# Side-chain changes in a nanobody designed against a DUF192 domain-containing protein

The target was a DUF192 domain-containing protein from a Candidatus Woesearchaeota archaeon.

Target sequence: MEAGLINLTQNKAIAHDFKACKSLISKARGLMFSKKRNLIFIFDKEKKISLHMLFVFFPVWAVYLDKGKKAIYKKKLYPFISCIRPEHKAKYILELVKNPAINEGDKISWQKQKLL

Starting nanobody, numbered sequentially along the chain: QVQLQESGGGLVQAGGSLRLSCAASGNIFIIIAMGWYRQAPGKERELVAGILDDGRTRYADSVKGRFTISRDNAKNTVYLQMNSLKPEDTAVYYCAVAVILPSNPEVIYYYWGQGTQVTVSS

Predicted complex (target, then binder):
């Protein structure tokens, strides 16, 4: 499963294609006005992170990961009406277009990411 | 801090046209995105059309081919040209923007206009 997202705990592929967002601008744009695609948001440190679905045309599954890439929060978000700010501090956020095979506590892995 | 002024709504017969405008004012560093949502009575607010800072546009399927969004960066103003209007387009139209402010450039701020009524009679 090269260049894909893997659930190490369940030994399952989550997604085969994704883009990484490290810069402020790429994270700000995110999925705004985008066609369906999978994103990973990468932060410089663990912190509480809010997500909004403004300017996104489709539902997504948000998965918050700690610095060890352990899933700590999962929620389906709907266009416009969803806004979340979990208590958990995260270092990574997955935004996935399909319901991922991920439970809280699962360990996630990915290799060589293409920047958006 | 940031204020949106909407205009251009009103009453029109089915098949007619309207042009909405939304001007953003305030101390803004970057406007990442501008666009419109609409809300019909008893329904949830829905995204209609939007335009990014790089000029990319997107439309809800229900308005493709009939509505055109454009942006005048010199005036921080977004326009929605609404042609071939249908009674189903009747709603309050809300301008929305996503911005970066000089005061906190690490945060994306979202602002809404007050709404402008569009009524399409059959």
């Amino acid at each position: 499963m090269e260049a894909g997202l893997i659930n190490l705990t369940q030994n399952k592929a989550i997604a085969h294609d994704f883009k990484a967002c490290k810069s402020l601008i790429s994270k700000a744009r995110g999925l705004m006005f985008s066609k369906k695609r999978n994103l990973i948001f990468i932060f410089d440190k663990e912190k509480k992170i809010s997500l909004h679905m403004l300017f996104v045309f489709f539902p997504v599954w948000a998965v918050y990961l700690d610095k060890g890439k352990k899933a700590i929060y999962k929620k389906k978000l709907y266009p416009f009406i969803s806004c979340i700010r979990p208590e958990h501090k995260a270092k990574y956020i997955l935004e996935l277009v399909k319901n991922p095979a991920i439970n809280e506590g699962d360990k996630i892995s990915w290799q060589k990411q293409k920047l958006l | 801090q940031v204020q949106l002024q909407e205009s251009g709504g009103g009453l029109v017969q089915a098949g007619g046209s309207l042009r909405l405008s939304c001007a953003a004012s305030g101390n803004i560093f970057i406007i990442i995105a501008m666009g419109w949502y609409r809300q019909a009575p008893g329904k949830e607010r829905e995204l209609v059309a939007g335009i990014l800072d790089d000029g990319r546009t997107r439309y809800a399927d229900s308005v493709k081919g009939r509505f055109t969004i454009s942006r005048d960066n010199a005036k921080n103003t977004v326009y929605l040209q609404m042609n071939s209007l249908k009674p189903e387009d009747t709603a309050v139209y809300y301008c929305a923007v996503a911005v970066i402010l000089p005061s906190n450039p690490e945060v994306i701020y979202y602002y809404w206009g007050q709404g402008t009524q569009v009524t399409v009679s059959s």

All structures and binding effects below were computed, and none was measured.

## 1. Ala98Gly/Tyr110Asp

In the binder's CDR3, Ala98 touched target Met32 and Phe55, while Tyr110 lay against target Met32, His52 and Leu54. The variant fell far behind the starting design in the prediction and was dropped. It could not be placed reliably on the target, perhaps because it shed nonpolar surface and brought a charge to a largely hydrophobic patch.

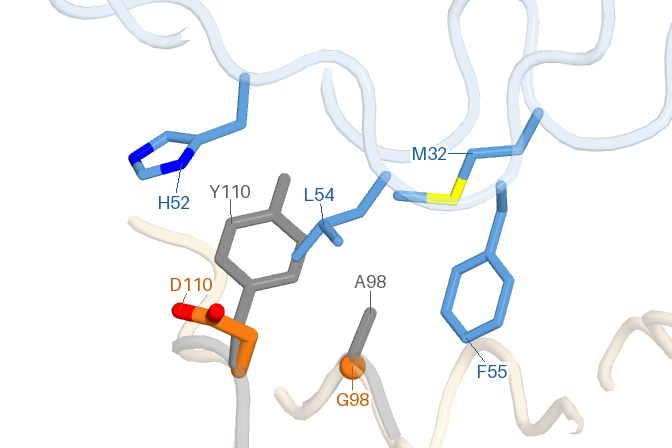
Ala98Gly/Tyr110Asp overlaid on the earlier pose near Met32, His52, Leu54 and Phe55, with old side chains gray, new ones orange and target residues blue. These views use one predicted model apiece and draw its polar contacts as dashes; only those that persist from model to model count as bonds in the text.

## 2. Gly50Leu/Leu52Phe

In CDR2, Gly50 grazed target Phe33 and Leu52 rested on it. Predicted binding was essentially unchanged, so the parent, meaning the best design so far, stayed. Leu50 reached target Phe55 and Phe52 added target Met32, but losses elsewhere may have offset these contacts.

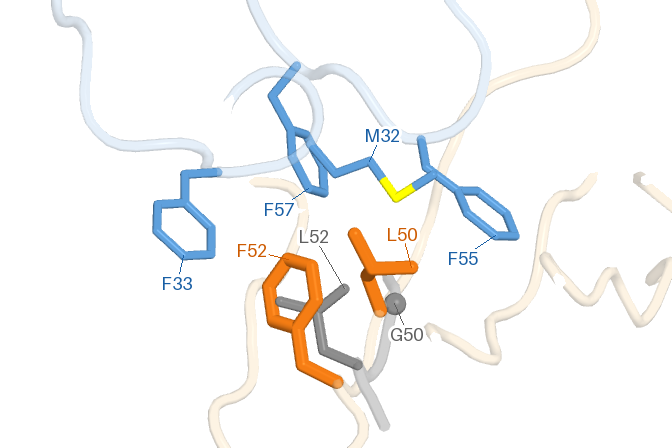
Gly50Leu/Leu52Phe with target Met32, Phe33, Phe55 and Phe57.

## 3. Arg58Lys/Tyr110Pro

Arg58 of CDR2 contacted target Phe33 and Phe57 and hydrogen-bonded to the backbone of target Ser34; Tyr110 covered target Met32, His52 and Leu54. The pair was predicted to boost binding and became the parent. Lys58 kept both phenylalanines without the hydrogen bond, and Pro110 touched only His52. Binder Ile32 and Ala33 now reached Met32, and Ala96 reached Leu54, suggesting that smaller side chains let the surfaces settle together.

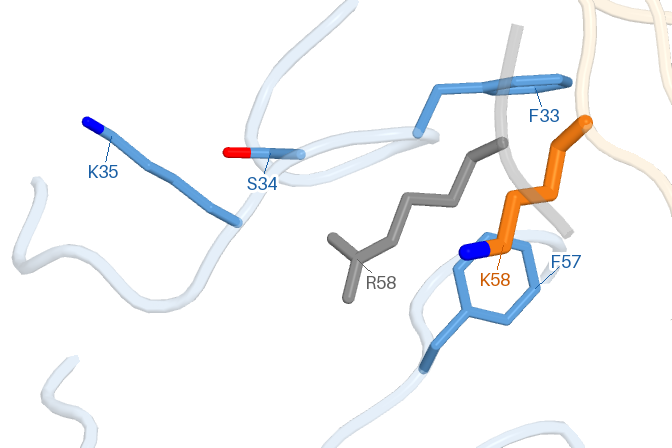
Arg58Lys with target Phe33, Ser34, Lys35 and Phe57.

## 4. Asp53Ser/Arg56Gly

Both CDR2 residues faced target Arg29, Asp53 in a salt bridge and Arg56 as a nearby like charge. A large predicted loss ruled the variant out. Ser53 had no stable partner, Gly56 only brushed target Phe33, and binder Ile32 and Asp54 stopped packing against Arg29. Losing the bridge probably outweighed any relief of repulsion.

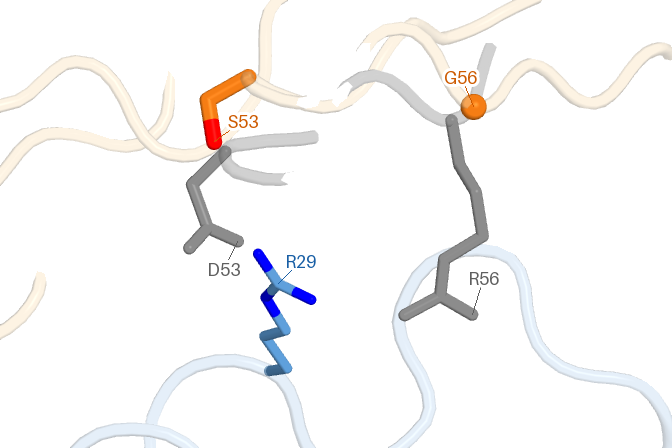
Asp53Ser/Arg56Gly with target Arg29.

## 5. Ala33Ser/Glu106Asp

Ala33 of CDR1 sat against target Met32, Phe33 and Phe55. Glu106 of CDR3 touched target Phe43 and formed salt bridges with target Lys27 and Lys47, close to target Asp44. The variant came out level in the prediction and was not kept. Ser33 retained both phenylalanines and Asp106 the Lys47 bridge, so a small residue and an acid, respectively, apparently sufficed.

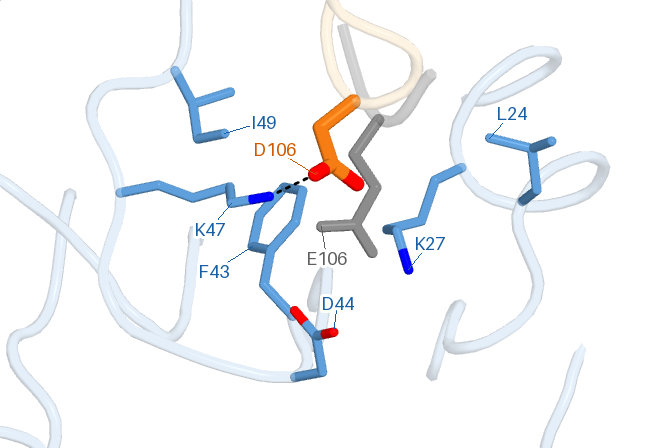
Glu106Asp with target Lys27, Phe43, Asp44 and Lys47.

## 6. Leu52Val/Tyr109Asn

Leu52 leaned on target Phe33, whereas Tyr109 of CDR3 had no persistent partner. These changes were expected to reduce affinity and were discarded. Val52 still met Phe33 and Asn109 remained free, but binder Ala33 lost target Met32 and binder Asn104 its hydrogen bond to target Lys47. The shorter valine may have covered the ring less well.

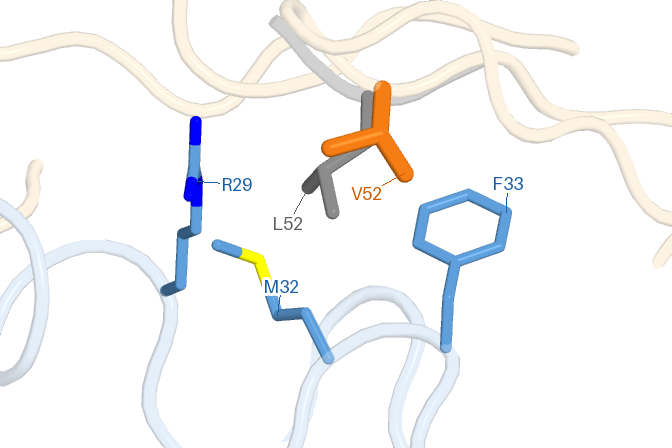
Leu52Val with target Arg29, Met32 and Phe33.

## 7. Ala33Leu/Asp54Gln

Ala33 lay among target Met32, Phe33 and Phe55, and Asp54 of CDR2 formed a second salt bridge with target Arg29. The pair was predicted to diminish binding sharply and was abandoned. No dependable binding geometry emerged. Leucine may have crowded a site that had accepted serine, while glutamine removed a complementary charge.

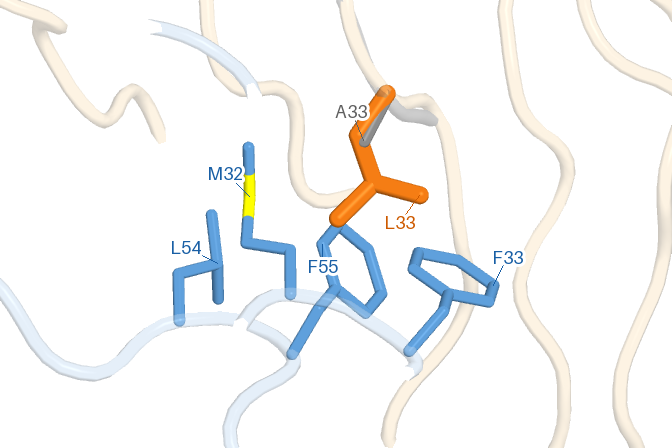
Ala33Leu overlaid on the parent's pose near target Met32, Phe33, Leu54 and Phe55.

## 8. Arg56Tyr/Ala96Met

Arg56 stood near the positive charge of target Arg29, and Ala96 of CDR3 touched target Leu54. The variant came out behind in the prediction, leaving the parent in place. Tyr56 gained target Phe33 and Met96 added target Phe55. However, framework Tyr37 lost Leu54 and its hydrogen bond to the Phe55 backbone, and framework Arg45 lost target Phe80. The longer methionine plausibly pushed this part of the target away.

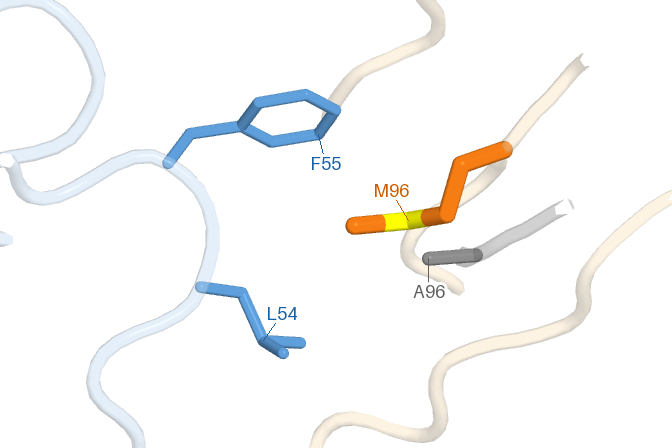
Ala96Met with target Leu54 and Phe55.

## 9. Gly50Val/Lys58Arg

Gly50 skirted target Phe33 and Phe55, while Lys58 lay on target Phe33 and Phe57. The result was a large predicted loss, and neither change was kept. Val50 met Phe55, Arg58 traded Phe33 for target Ser34, and several CDR3 contacts shifted. Since leucine had been tolerated at 50, bulk alone seemed an unlikely cause; valine's branching near the backbone or the restored arginine could have been responsible.

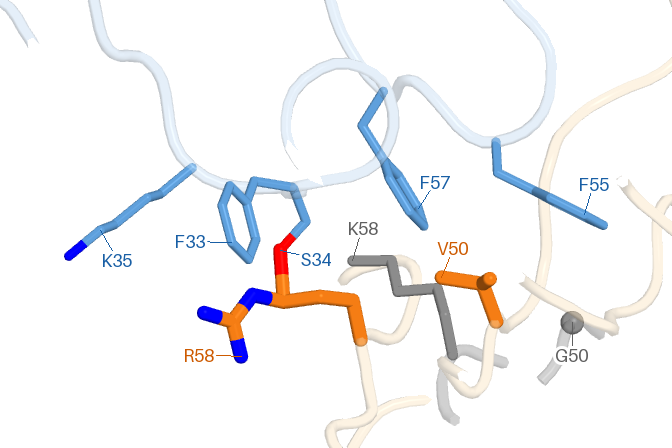
Gly50Val/Lys58Arg with target Phe33, Ser34, Phe55 and Phe57.

## 10. Met34Leu/Asn104His

Met34 of CDR1 made marginal contact with target Phe55, and Asn104 of CDR3 hydrogen-bonded to target Lys47. Expected affinity held steady, and the parent was retained. Leu34 remained marginal and His104 found no lasting partner, suggesting that the hydrogen bond contributed little.

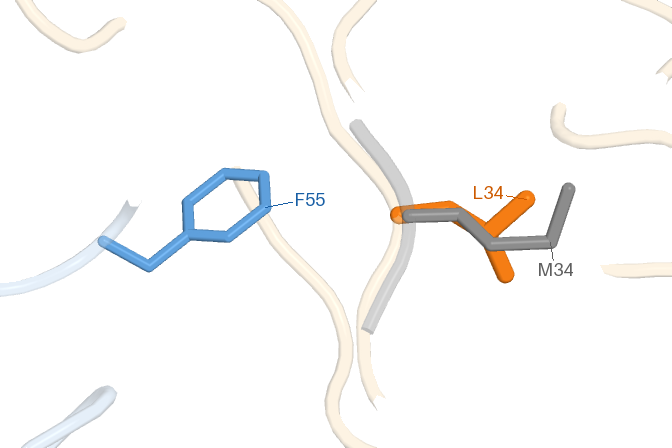
Met34Leu with target Phe55.

## 11. Phe29Tyr/Val107Leu

Phe29 of CDR1 only grazed target Leu24, as Val107 of CDR3 did target Ile49 and Ser50. The prediction showed neither gain nor loss, and the parent stood. Tyr29 stayed peripheral. Leu107 settled against Ile49, but binder Glu106 stopped packing against target Lys27 and Phe43, possibly an even exchange.

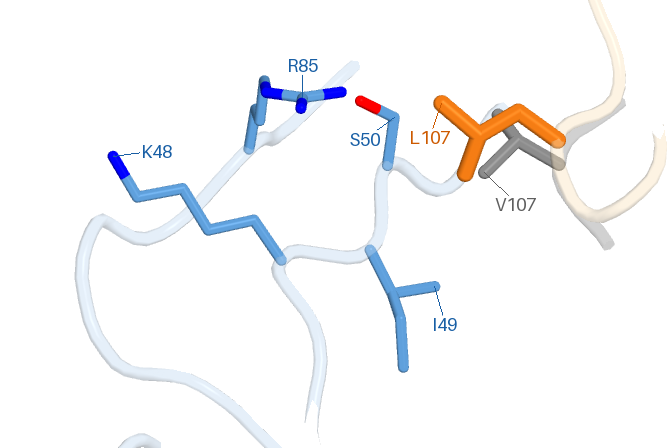
Val107Leu with target Lys48, Ile49, Ser50 and Arg85.

## 12. Ile108Thr/Tyr109Lys

Ile108 of CDR3 contacted target Ala28 and His52, while Tyr109 had no stable contact. The variant came out ahead in the prediction and became the parent. Thr108 kept Ala28 and hydrogen-bonded to His52, and binder Val107 gained target Phe43. Threonine's methyl and hydroxyl seemed suited to this mixed site, although Lys109, still without a partner, may have helped indirectly.

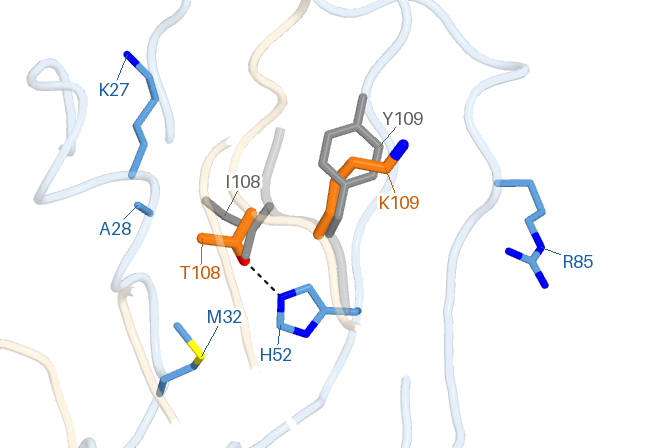
Ile108Thr/Tyr109Lys with target Ala28, Met32, His52 and Arg85.

## 13. Ile100Leu/Ser103Asn

In CDR3, Ile100 rested on target Leu24 and Ala28, and Ser103 made no consistent contact. The changes were expected to enhance affinity, and both were carried forward. Leu100 touched the same helical residues and Asn103 stayed free, so the contacts did not explain the predicted gain.

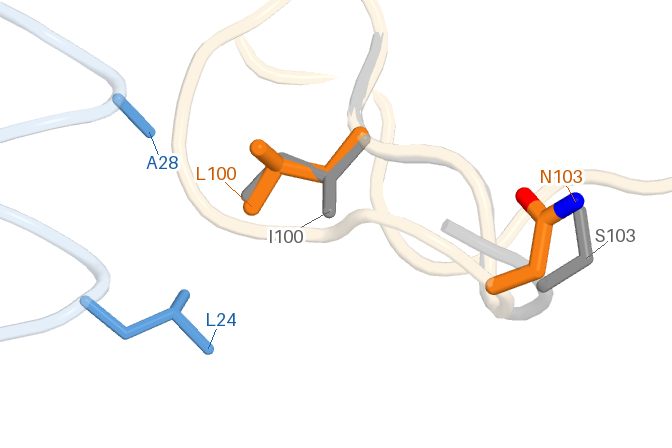
Ile100Leu/Ser103Asn with target Leu24 and Ala28.

## 14. Thr57Ile/Thr108Leu

Thr57 of CDR2 brushed target Phe33; Thr108 touched target Ala28 and hydrogen-bonded to target His52. This pair was predicted to diminish binding and was set aside. Ile57 remained marginal. Leu108 exchanged His52 for target Met32, and binder Val107 lost target Phe43 and Ile49. Extra nonpolar contact apparently did not replace the hydrogen bond.

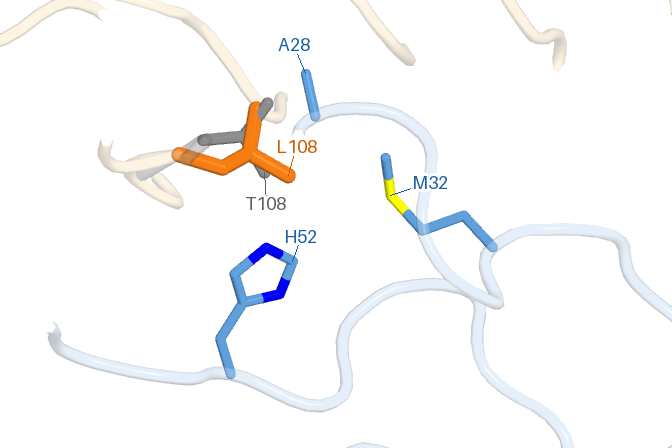
Thr108Leu with target Ala28, Met32 and His52.

## 15. Glu106Asn/Pro110Arg

Glu106 touched target Phe43 and formed a salt bridge with target Lys47, while Pro110 sat against target His52. The variant came out far behind in the prediction and was dropped. Asn106 made only glancing contacts, Arg110 hydrogen-bonded to the backbone of target Phe80, and binder Val107 and Thr108 lost their earlier packing partners. Removing one charge and inserting a long, positive side chain probably displaced the loop.

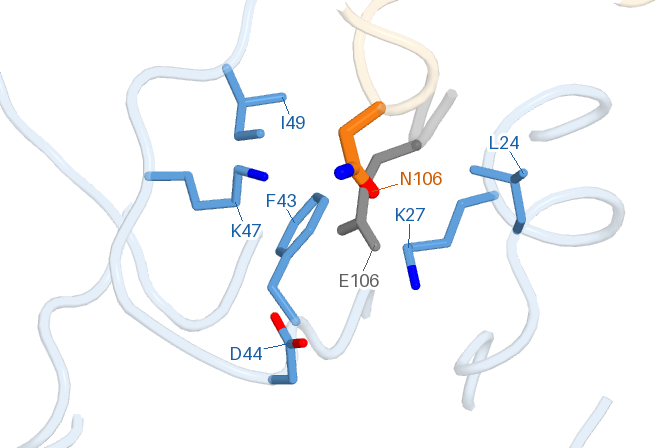
Glu106Asn with target Lys27, Phe43, Asp44 and Lys47.

## 16. Asp53Ser/Ala98Pro

Asp53 paired with target Arg29, and Ala98 touched target Met32. A predicted loss followed, so the parent remained. Pro98 added target Leu54 and Phe55, but Ser53 hardly reached Arg29 and binder Ala33 lost Met32. The missing salt bridge was again a likely cause, though proline may also have strained the backbone.

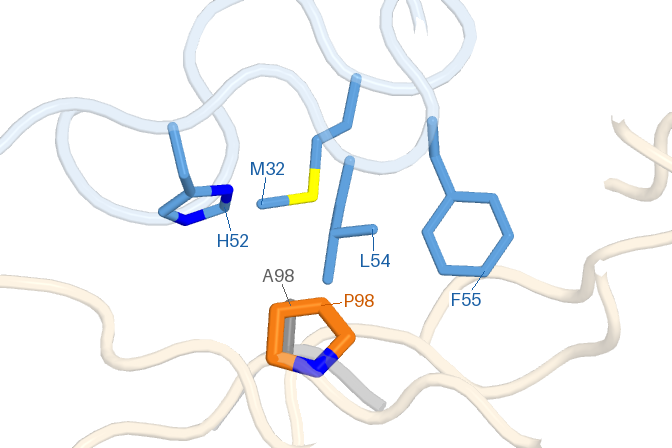
Ala98Pro with target Met32, His52, Leu54 and Phe55.

## 17. Val99Ala/Thr108Val

Val99 of CDR3 had no regular partner, whereas Thr108 engaged target Ala28 and His52. The variant was expected to reduce affinity and was not adopted. Ala99 stayed free, and Val108 touched both target residues without a hydrogen bond. Because valine closely matches threonine in shape, this pointed to the hydroxyl, although an effect of Ala99 on the loop could not be excluded.

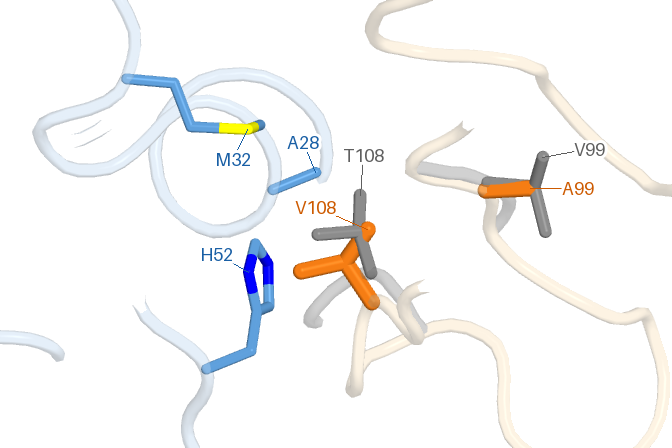
Val99Ala/Thr108Val with target Ala28, Met32 and His52.

## 18. Asp53Asn/Thr108Pro

Asp53 supplied a salt bridge to target Arg29, and Thr108 a hydrogen bond to target His52. The variant trailed the parent in the prediction and was discarded. Asn53 offered Arg29 only a neutral hydrogen bond, and Pro108 kept just target Ala28. Weakening either polar interaction could have accounted for the result.

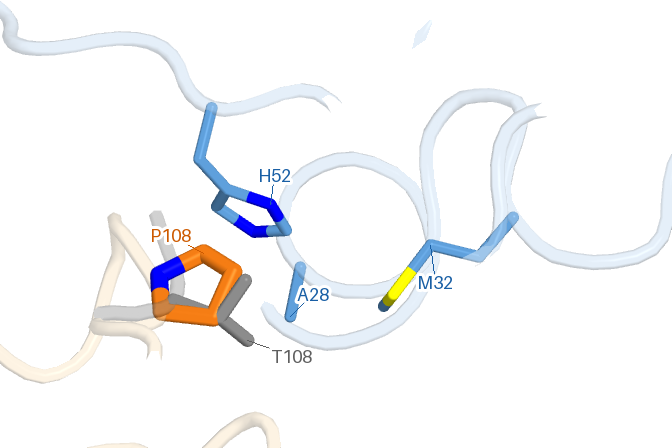
Thr108Pro with target Ala28, Met32 and His52.

## 19. Leu100Phe/Glu106Gln

Leu100 lay on target Leu24 and Ala28; Glu106 touched target Phe43 and paired with target Lys47. The changes brought a predicted loss and were not kept. Phe100 had the same partners as leucine, and Gln106 touched Phe43 and Lys47 without a salt bridge. As aspartate had been tolerated at 106 and both amides accompanied predicted losses, charge probably mattered, though the bulkier Phe100 may have contributed.

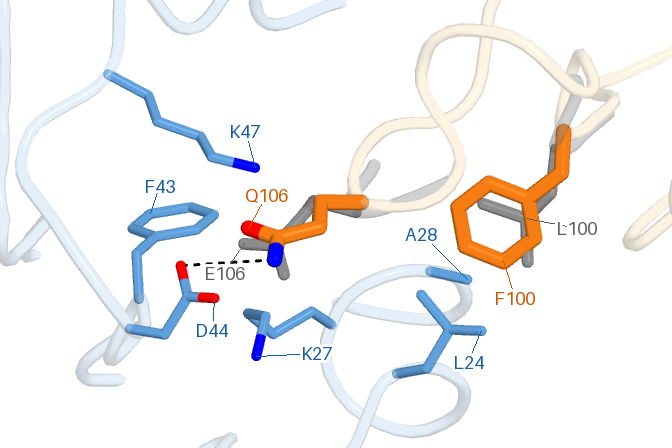
Leu100Phe/Glu106Gln with target Leu24, Ala28, Phe43 and Lys47.

## The resulting design and what the target favored

The best design was variant 13, carrying Arg58Lys/Ile100Leu/Ser103Asn/Ile108Thr/Tyr109Lys/Tyr110Pro. It came out far ahead of the starting nanobody in the prediction, with a confidently modelled interface.

Final sequence: QVQLQESGGGLVQAGGSLRLSCAASGNIFIIIAMGWYRQAPGKERELVAGILDDGRTKYADSVKGRFTISRDNAKNTVYLQMNSLKPEDTAVYYCAVAVLLPNNPEVTKPYWGQGTQVTVSS

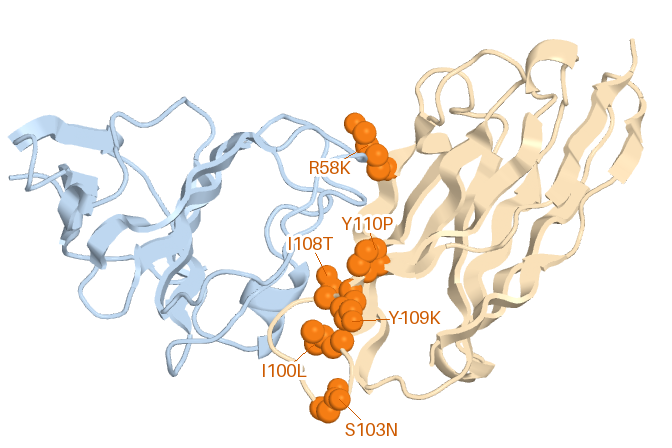
The final complex, with the target pale blue, the binder pale orange and side chains that differ from the start as orange spheres.

The predictions favored close nonpolar cover of target Met32, Phe33, Leu54, Phe55, Phe57 and Phe80. Binder Tyr37, Arg45, Leu47 and Trp112, never varied, supplied the framework's share. Around them, the favored residues were small at binder positions 33 and 96, alanine at 98, leucine at 52, lysine at 58 and proline at 110. Binder Ile32 and Leu100 covered the target helix around Ala28.

Around this core, the predictions favored acids at binder positions 53 and 54 facing target Arg29, an acid at 106 facing target Lys47, and threonine at 108 to hydrogen-bond with target His52. Because changes were always paired, these preferences remained inferences.

The predictions argued against neutralizing those acids, removing the hydroxyl at 108, placing a charge at 110, or putting bulky residues at 33 or 96. Added hydrophobic contact alone was no reliable route to a predicted gain, since it often came with lost contacts elsewhere.